An isoleucine on one helix of a bacterial DRTGG domain-containing protein, a turn away from an arginine, marks the site addressed here by an 88-residue helical minibinder.

Target sequence: MTLLEVQKTLQAELLTLNVDLSRDVSSACASDLMSDVLAFHSPNTLILTGLTNQQTIRTVEIADAVGVVFVRGKRPENEIIEFALKKQIPLMTTNYCMYDASGLLYAKGLSGVTEQVRNFHKRND

Starting binder: SNEEEFDRLLRALKKLRKYLLKLKRLKKEKGSSGKKIKKTIKKVEKYFNKAVDVVSEMERGGEPDDEEFIKDLEEFLEEVEELIEELQ

Here is the predicted structure of the unmutated complex.
Amino acid sequence: MTLLEVQKTLQAELLTLNVDLSRDVSSACASDLMSDVLAFHSPNTLILTGLTNQQTIRTVEIADAVGVVFVRGKRPENEIIEFALKKQIPLMTTNYCMYDASGLLYAKGLSGVTEQVRNFHKRND
Amino acid sequence: SNEEEFDRLLRALKKLRKYLLKLKRLKKEKGSSGKKIKKTIKKVEKYFNKAVDVVSEMERGGEPDDEEFIKDLEEFLEEVEELIEELQ
Repeated sequence: MTLLEVQKTLQAELLTLNVDLSRDVSSACASDLMSDVLAFHSPNTLILTGLTNQQTIRTVEIADAVGVVFVRGKRPENEIIEFALKKQIPLMTTNYCMYDASGLLYAKGLSGVTEQVRNFHKRND
Repeated sequence: SNEEEFDRLLRALKKLRKYLLKLKRLKKEKGSSGKKIKKTIKKVEKYFNKAVDVVSEMERGGEPDDEEFIKDLEEFLEEVEELIEELQ
């Protein structure tokens, strides 16, 4: 699905104007832990979070996420939005809680990042 | 401070990700002569996993004594950068 389809599904407001919403989203990670965000390196991963501070956006940049959806109507300060725009990181906000937002996207076929974790921690048969 | 250590870890994680991609590309280009590259990839992955664990500990309010690890990681990254430059 595309970032535009994510925006429509979550009824999200785009915070970073003039970014490319036609980009593909292949997976999602929903967490308020930056170590969770850093542990996954799947390409085109969308981040869902309730955290809006600058360390969160820096972490998202380092993880090379395709975009961020803030849940519960959370909004970062304007300076953080400007930083994300400069880095071409799409930011959105939705009124949905994290579980509901995740569930709506999962119902549209957007899977999580569990396969990345299994590859790191070698599964027992 | 934890803020300074967190910033250093983020910068190091960015380099670890970048170097991992470059090393994997170089491994394909060098073929069977890439034994040193393969060993370096494994060390990069090990440092990456440990660095993520340190971030997790800091987020839980821990105050780990990570200065030695961060210094070792930063020195390792300099060695990896030199190897990549040598091979390009």

Structures and their effects on binding are all computed, and nothing here is measured. Mutations always belong to the binder, and each variant is built on the running best and compared with it.

## L13I+K14R

On the binder's first helix, Leu13 rests against the target's Leu38, and Lys14 against its Ile62. What is L13I+K14R likely to do to binding?

Likely nothing. Both contacts persist, and Arg14 adds a salt bridge to the target's Glu61, perhaps too exposed to solvent to count for much. The starting design remains the running best.

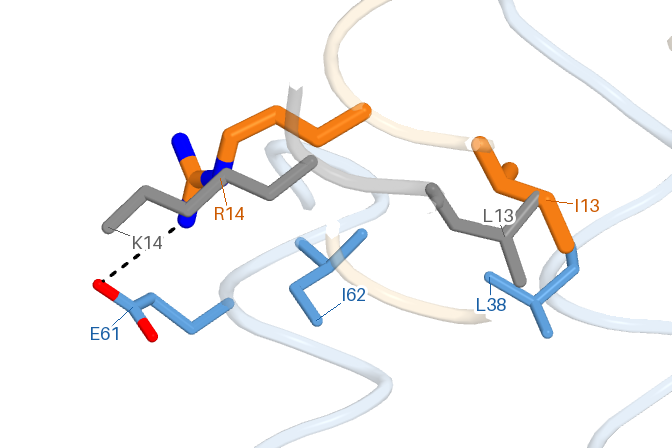
L13I+K14R beside the target's Leu38, Glu61 and Ile62, with old side chains gray, new ones orange and target residues blue. Each close-up shows one of several predicted models, with close polar atoms joined by dashes; the text follows the consensus of the predictions, so the two can differ.

## D7N+S56A

Binder Asp7, on the first helix, forms a salt bridge with the target's Arg58, while Ser56, on the second, grazes the target's Ser35. Say we introduce D7N+S56A. Is the prediction gain, loss or no real change?

No real change. Asn7 hydrogen-bonds to Arg58, and Ala56 still only grazes Ser35. A neutral polar partner seems enough in this pose. Neither mutation is kept.

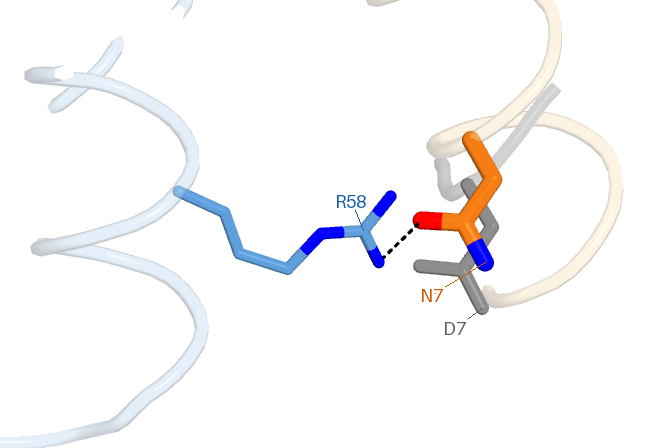
D7N beside the target's Arg58.

## A12L

Ala12, on the binder's first helix, has no lasting contact with the target. Is A12L predicted to help or harm binding?

It helps greatly in the model and becomes the running best. Leu12 makes no steady contact either, but the pose shifts: binder Arg17 now hydrogen-bonds to the target's Ile62 backbone, while binder Leu13 and Val55 leave the target's Leu38. The larger side chain may alter how the binder's helices pack, though the contacts alone do not explain the gain.

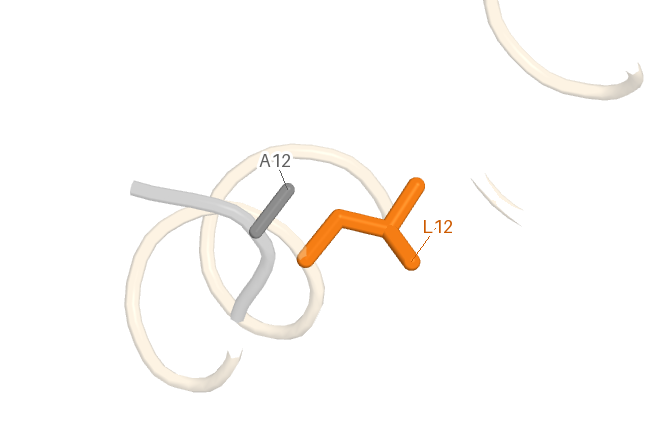
A12L, with no target residue near enough to draw.

## F6Y+R17K

Binder Phe6 lies against the target's Met34 and Gln55. Binder Arg17 engages the target's Ile62 and forms a salt bridge with its Asp64. Is F6Y+R17K a predicted gain, loss or wash?

A wash, and it is set aside. Tyr6 keeps Gln55 but loses Met34, while Lys17 keeps the hydrogen bond to the Ile62 backbone but loses the salt bridge. Retaining a large ring and a long, positive donor apparently suffices.

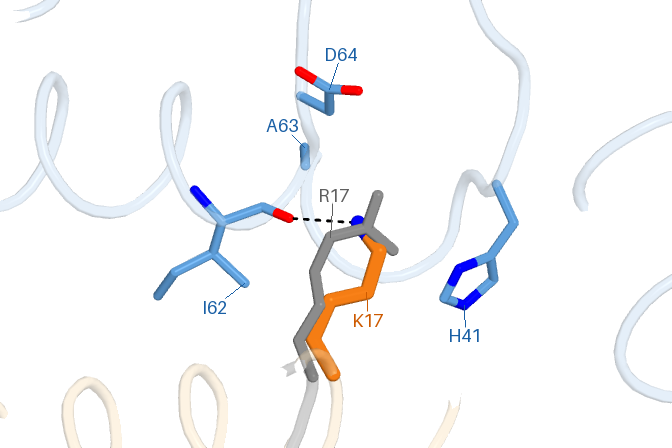
R17K among the target's His41, Ile62, Ala63 and Asp64.

## L10T+V52Y

Leu10, on the binder's first helix, sits against the target's Gln55 and Ile62. Val52, on the second, meets the target's Ser35 and Leu38. Does L10T+V52Y show enhanced predicted affinity over the running best?

No, it is sharply diminished, and the model cannot place the binder reliably. Threonine may leave a gap where leucine sat, or tyrosine may crowd a spot sized for valine; the pairing hides which matters.

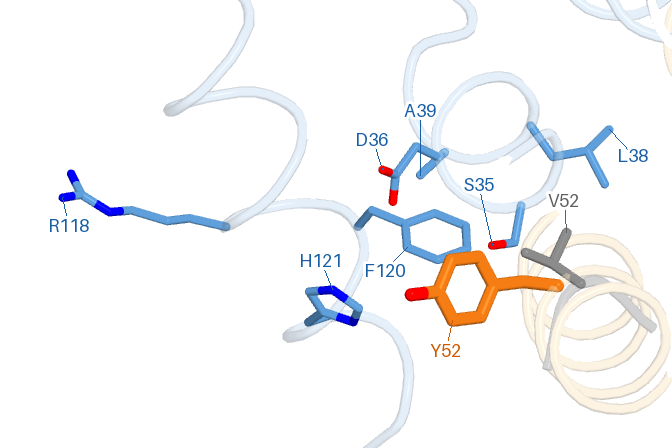
V52Y near the target's Ser35, Leu38, Ala39 and Phe120.

## R11E+K46S

Neither Arg11 on the binder's first helix nor Lys46 on its second touches the target consistently. What is R11E+K46S likely to do to binding?

Likely enhance it, and both mutations join the running best. Glu11 just brushes the target's Arg58, and Ser46 stays clear. Binder Asp7 gains a backbone hydrogen bond with Arg58, Leu10 settles against that arginine, and binder Phe48 reaches the target's His41. Less positive charge near Arg58 plausibly helps, though neither mutation is tested alone.

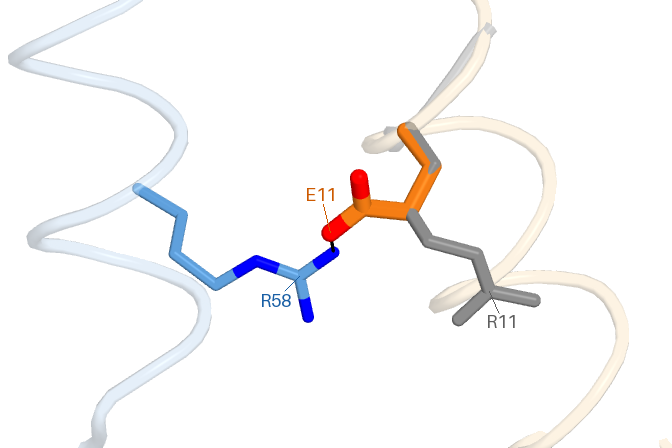
R11E beside the target's Arg58.

## L13I+K42R

Binder Leu13 now rests on the target's Ile62, and Lys42, on the second helix, has no regular partner. Suppose we make L13I+K42R. Should we expect gain, loss or no real change?

A large predicted loss. Ile13 contacts the target's Leu38 instead, Arg42 sits near the like charge of its Arg123, and binder Asp7 loses hydrogen bonds to the target's Gln55 and Arg58. L13I was tolerated earlier, so either the shifted pose is less forgiving or the repulsion is costly.

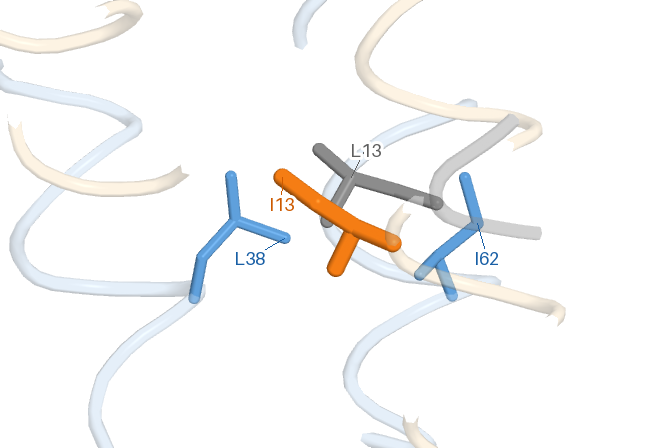
L13I with the target's Leu38 and Ile62.

## K14S+V52T

Binder Lys14 pairs with the target's Glu61 and leans on its Ile62, but lies near its positive Lys87. Binder Val52 touches the target's Ser35 and Leu38. Is K14S+V52T expected to help or harm?

Neither, really, so the running best stands. Ser14 still touches Ile62, and losing an attraction may be offset by losing a repulsion. Thr52, shaped much like valine, keeps its contacts and adds the target's Phe120.

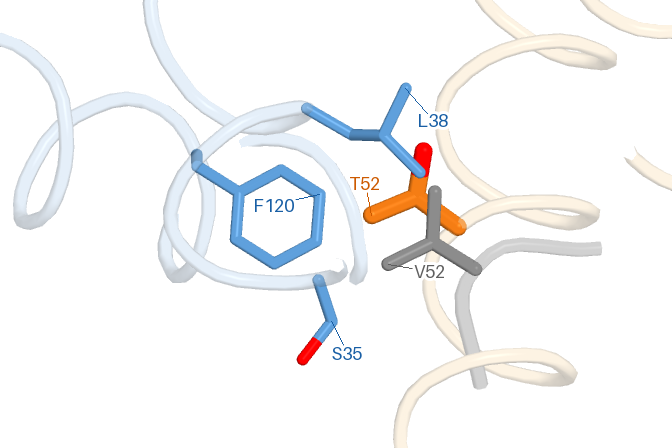
V52T against the target's Ser35, Leu38 and Phe120.

## F6Q+L13F

Binder Phe6 covers the target's Met34 and Gln55, and Leu13 meets the target's Ile62. A quick check on F6Q+L13F: predicted gain, loss or wash?

A heavy loss. Gln6 scarcely reaches Gln55, Phe13 lies on the target's Leu38, and binder Leu10 parts from the target's Arg58. Losing one ring and inserting another farther along may unseat the first helix.

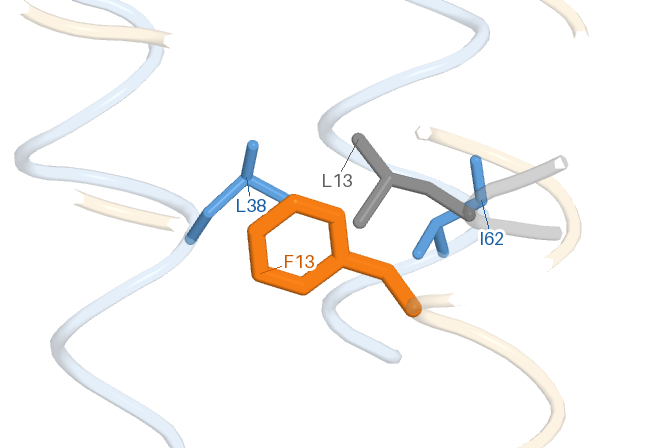
L13F beside the target's Leu38 and Ile62.

## D7T+L13I

Binder Asp7 hydrogen-bonds to the target's Gln55 and holds its Arg58 by a salt bridge and a backbone hydrogen bond. Binder Leu13 touches the target's Ile62. Does D7T+L13I show higher predicted affinity than the running best?

No, far lower. Thr7 holds no steady contact, Ile13 again meets the target's Leu38, and binder Leu10 leaves Gln55 and Arg58. Threonine seems a poorer substitute than asparagine was, but the isoleucine may share the blame.

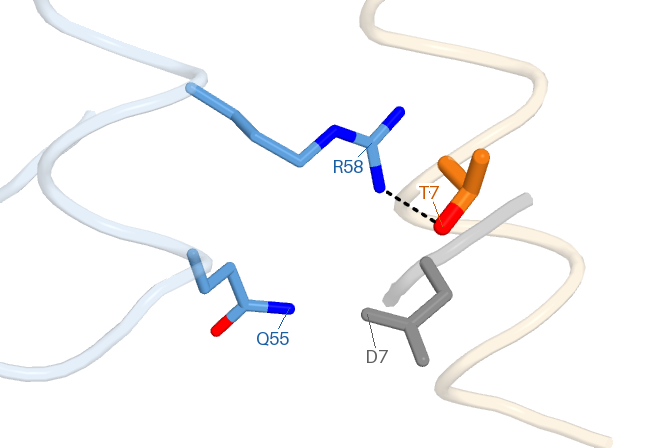
D7T near the target's Gln55 and Arg58.

## F6L+L13E

The ring of binder Phe6 spans the target's Met34 and Gln55, with Leu13 against the target's Ile62. What is F6L+L13E likely to do to binding?

Likely diminish it greatly. Leu6 retains only Gln55, Glu13 merely skims the target's Leu38 and Ile62, and binder Phe48 loses Ile62. Tyrosine also gave up Met34 without evident cost, so suspicion falls on placing a charge against this hydrophobic patch.

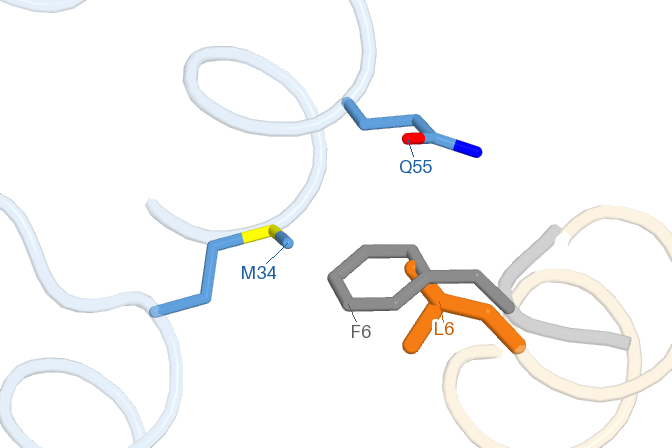
F6L with the target's Met34 and Gln55.

## D7Y+K42Y

Binder Asp7 makes polar contacts with the target's Gln55 and Arg58, whereas binder Lys42 has no steady contact. Say we introduce D7Y+K42Y. Does the model give gain, loss or no real change?

Loss, and a large one. Tyr7 lies against Gln55 and Arg58 without the former bonds, Tyr42 finds no partner, and binder Leu13 leaves the target's Ile62. Bulk appears a poor replacement for a compact polar group here.

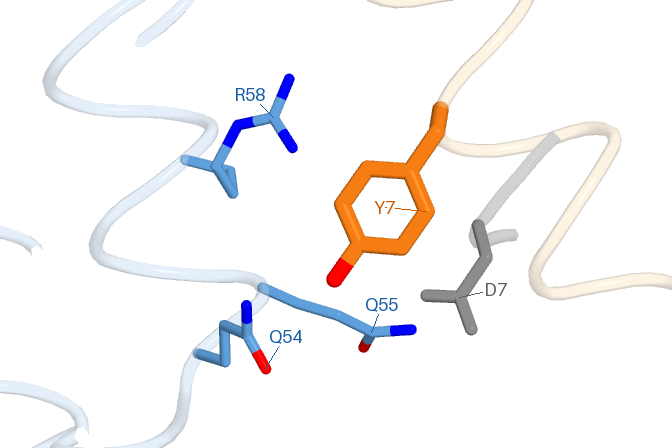
D7Y beside the target's Gln54, Gln55 and Arg58.

## E45V+F48M

On the binder's second helix, Glu45 has no lasting target contact, while Phe48 nestles against the target's Leu38, His41 and Ile62. Is E45V+F48M predicted to help or harm?

It harms predicted binding badly. Val45 stays out of contact, Met48 touches the target's Phe120 instead, and first-helix contacts with the target's Gln55 and Ile62 are lost. A flexible methionine probably cannot fill the space as the rigid ring does, although E45V may contribute.

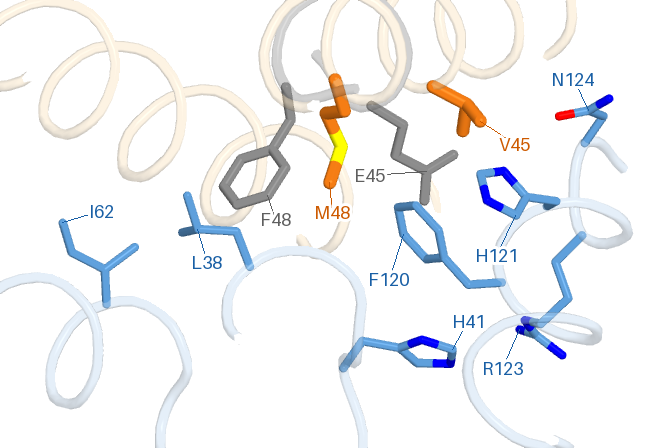
E45V+F48M near the target's Leu38, His41, Ile62 and Phe120.

## L10S+R17H

Binder Leu10 fits against the target's Gln55, Arg58 and Ile62. Binder Arg17 bonds to the Ile62 backbone and to the target's Asp64. Is L10S+R17H a computed gain, loss or wash?

A severe loss. Both new side chains make only glancing contacts, and binder Asp7 loses its hydrogen bonds. Serine probably offers too little nonpolar surface, and histidine lacks the reach and dependable charge of arginine or lysine.

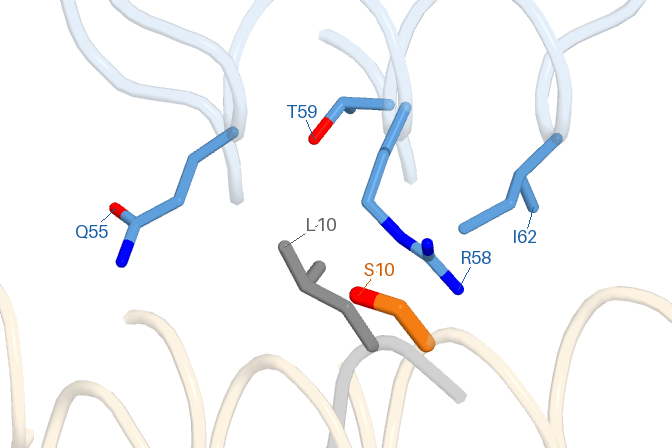
L10S facing the target's Gln55, Arg58, Thr59 and Ile62.

## L21K+V55I

Leu21, on the binder's first helix, has no steady target contact, and Val55, on its second, touches the target's Ser35. Does L21K+V55I show enhanced predicted affinity over the running best?

Yes, enhanced, and both mutations are carried forward. Lys21 forms a salt bridge with the target's Asp64, Ile55 stays on Ser35, and binder Val52 gains the target's Phe120. The new charge pair is an attractive explanation, but the larger isoleucine could also help.

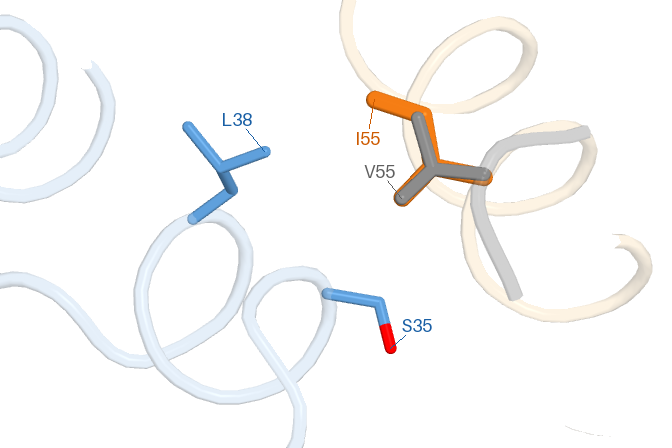
V55I beside the target's Ser35 and Leu38.

## F6H+V52S

Binder Phe6 rests on the target's Met34 and Gln55, and binder Val52 on its Ser35, Leu38 and Phe120. What is F6H+V52S likely to do to binding?

Likely diminish it sharply. His6 hardly touches Gln55, Ser52 trades its packing for a hydrogen bond to the Ser35 backbone, and binder Phe48 loses Leu38. Both replacements are smaller and more polar, and the new bond apparently cannot repay the lost packing.

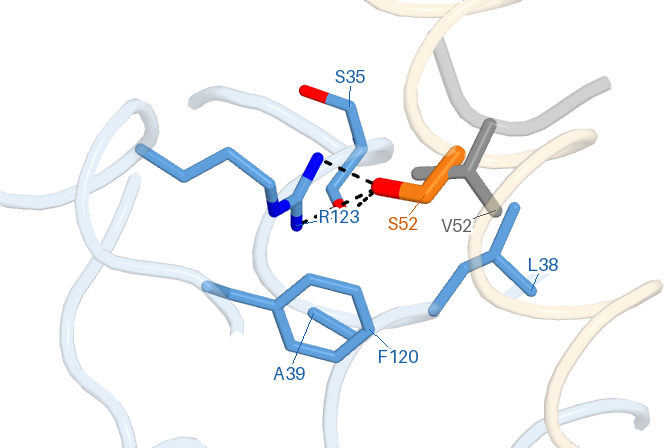
V52S near the target's Ser35, Leu38 and Phe120.

## E3T+K21Q

Binder Glu3 only brushes the target's Gln55, while binder Lys21 pairs with its Asp64. Suppose we make E3T+K21Q. Is the prediction gain, loss or no real change?

Loss. Thr3 brushes Gln55 as before, but Gln21 has no steady partner, and the second helix loses contacts with the target's Leu38 and Phe120. This supports a role for the Lys21 salt bridge without isolating it. The running best stays.

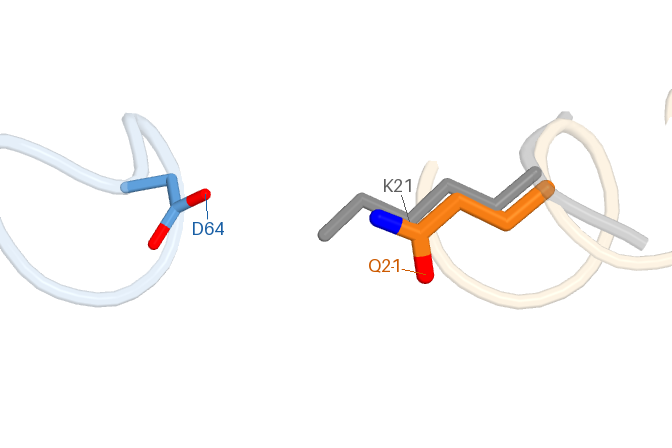
K21Q near the target's Asp64.

## What the target wants

The best design carries R11E+A12L+L21K+K46S+V55I. It has a confidently modelled interface and far better predicted binding than the start.

Final binder: SNEEEFDRLLELLKKLRKYLKKLKRLKKEKGSSGKKIKKTIKKVESYFNKAVDVISEMERGGEPDDEEFIKDLEEFLEEVEELIEELQ

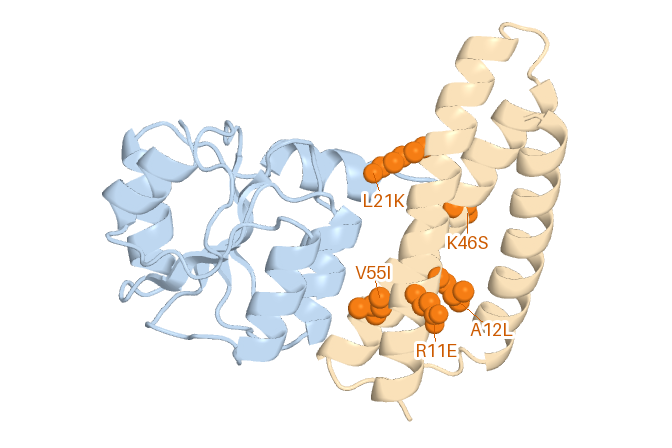
The whole final complex, with the target pale blue, the binder pale orange and side chains that differ from the start as orange spheres.

The predictions favor a hydrophobic center: binder Leu10, Leu13 and Phe48 gathered around the target's Ile62, with the latter two also covering its Leu38. Beside them, they favor a large aromatic at binder position 6 and a compact branched residue, valine or threonine, at 52. Leucine at 12 brings a large predicted gain without steady target contact.

Around this center, the predictions favor aspartate at binder position 7, with glutamate nearby at 11, for the target's Arg58, and long positive side chains at 17 and 21 for its Asp64. Binder Glu59, never varied, hydrogen-bonds to the target's Ser35 and the adjoining backbone, while binder Asp53 pairs with the target's Arg123. Binder position 14 appears tolerant.

Since most mutations come in pairs, the warnings are inferences. The predictions argue against small polar residues at binder position 10, replacing Leu13 in the final pose, giving up the large rings at 6 and 48, threonine or tyrosine at 7, and serine or tyrosine at 52.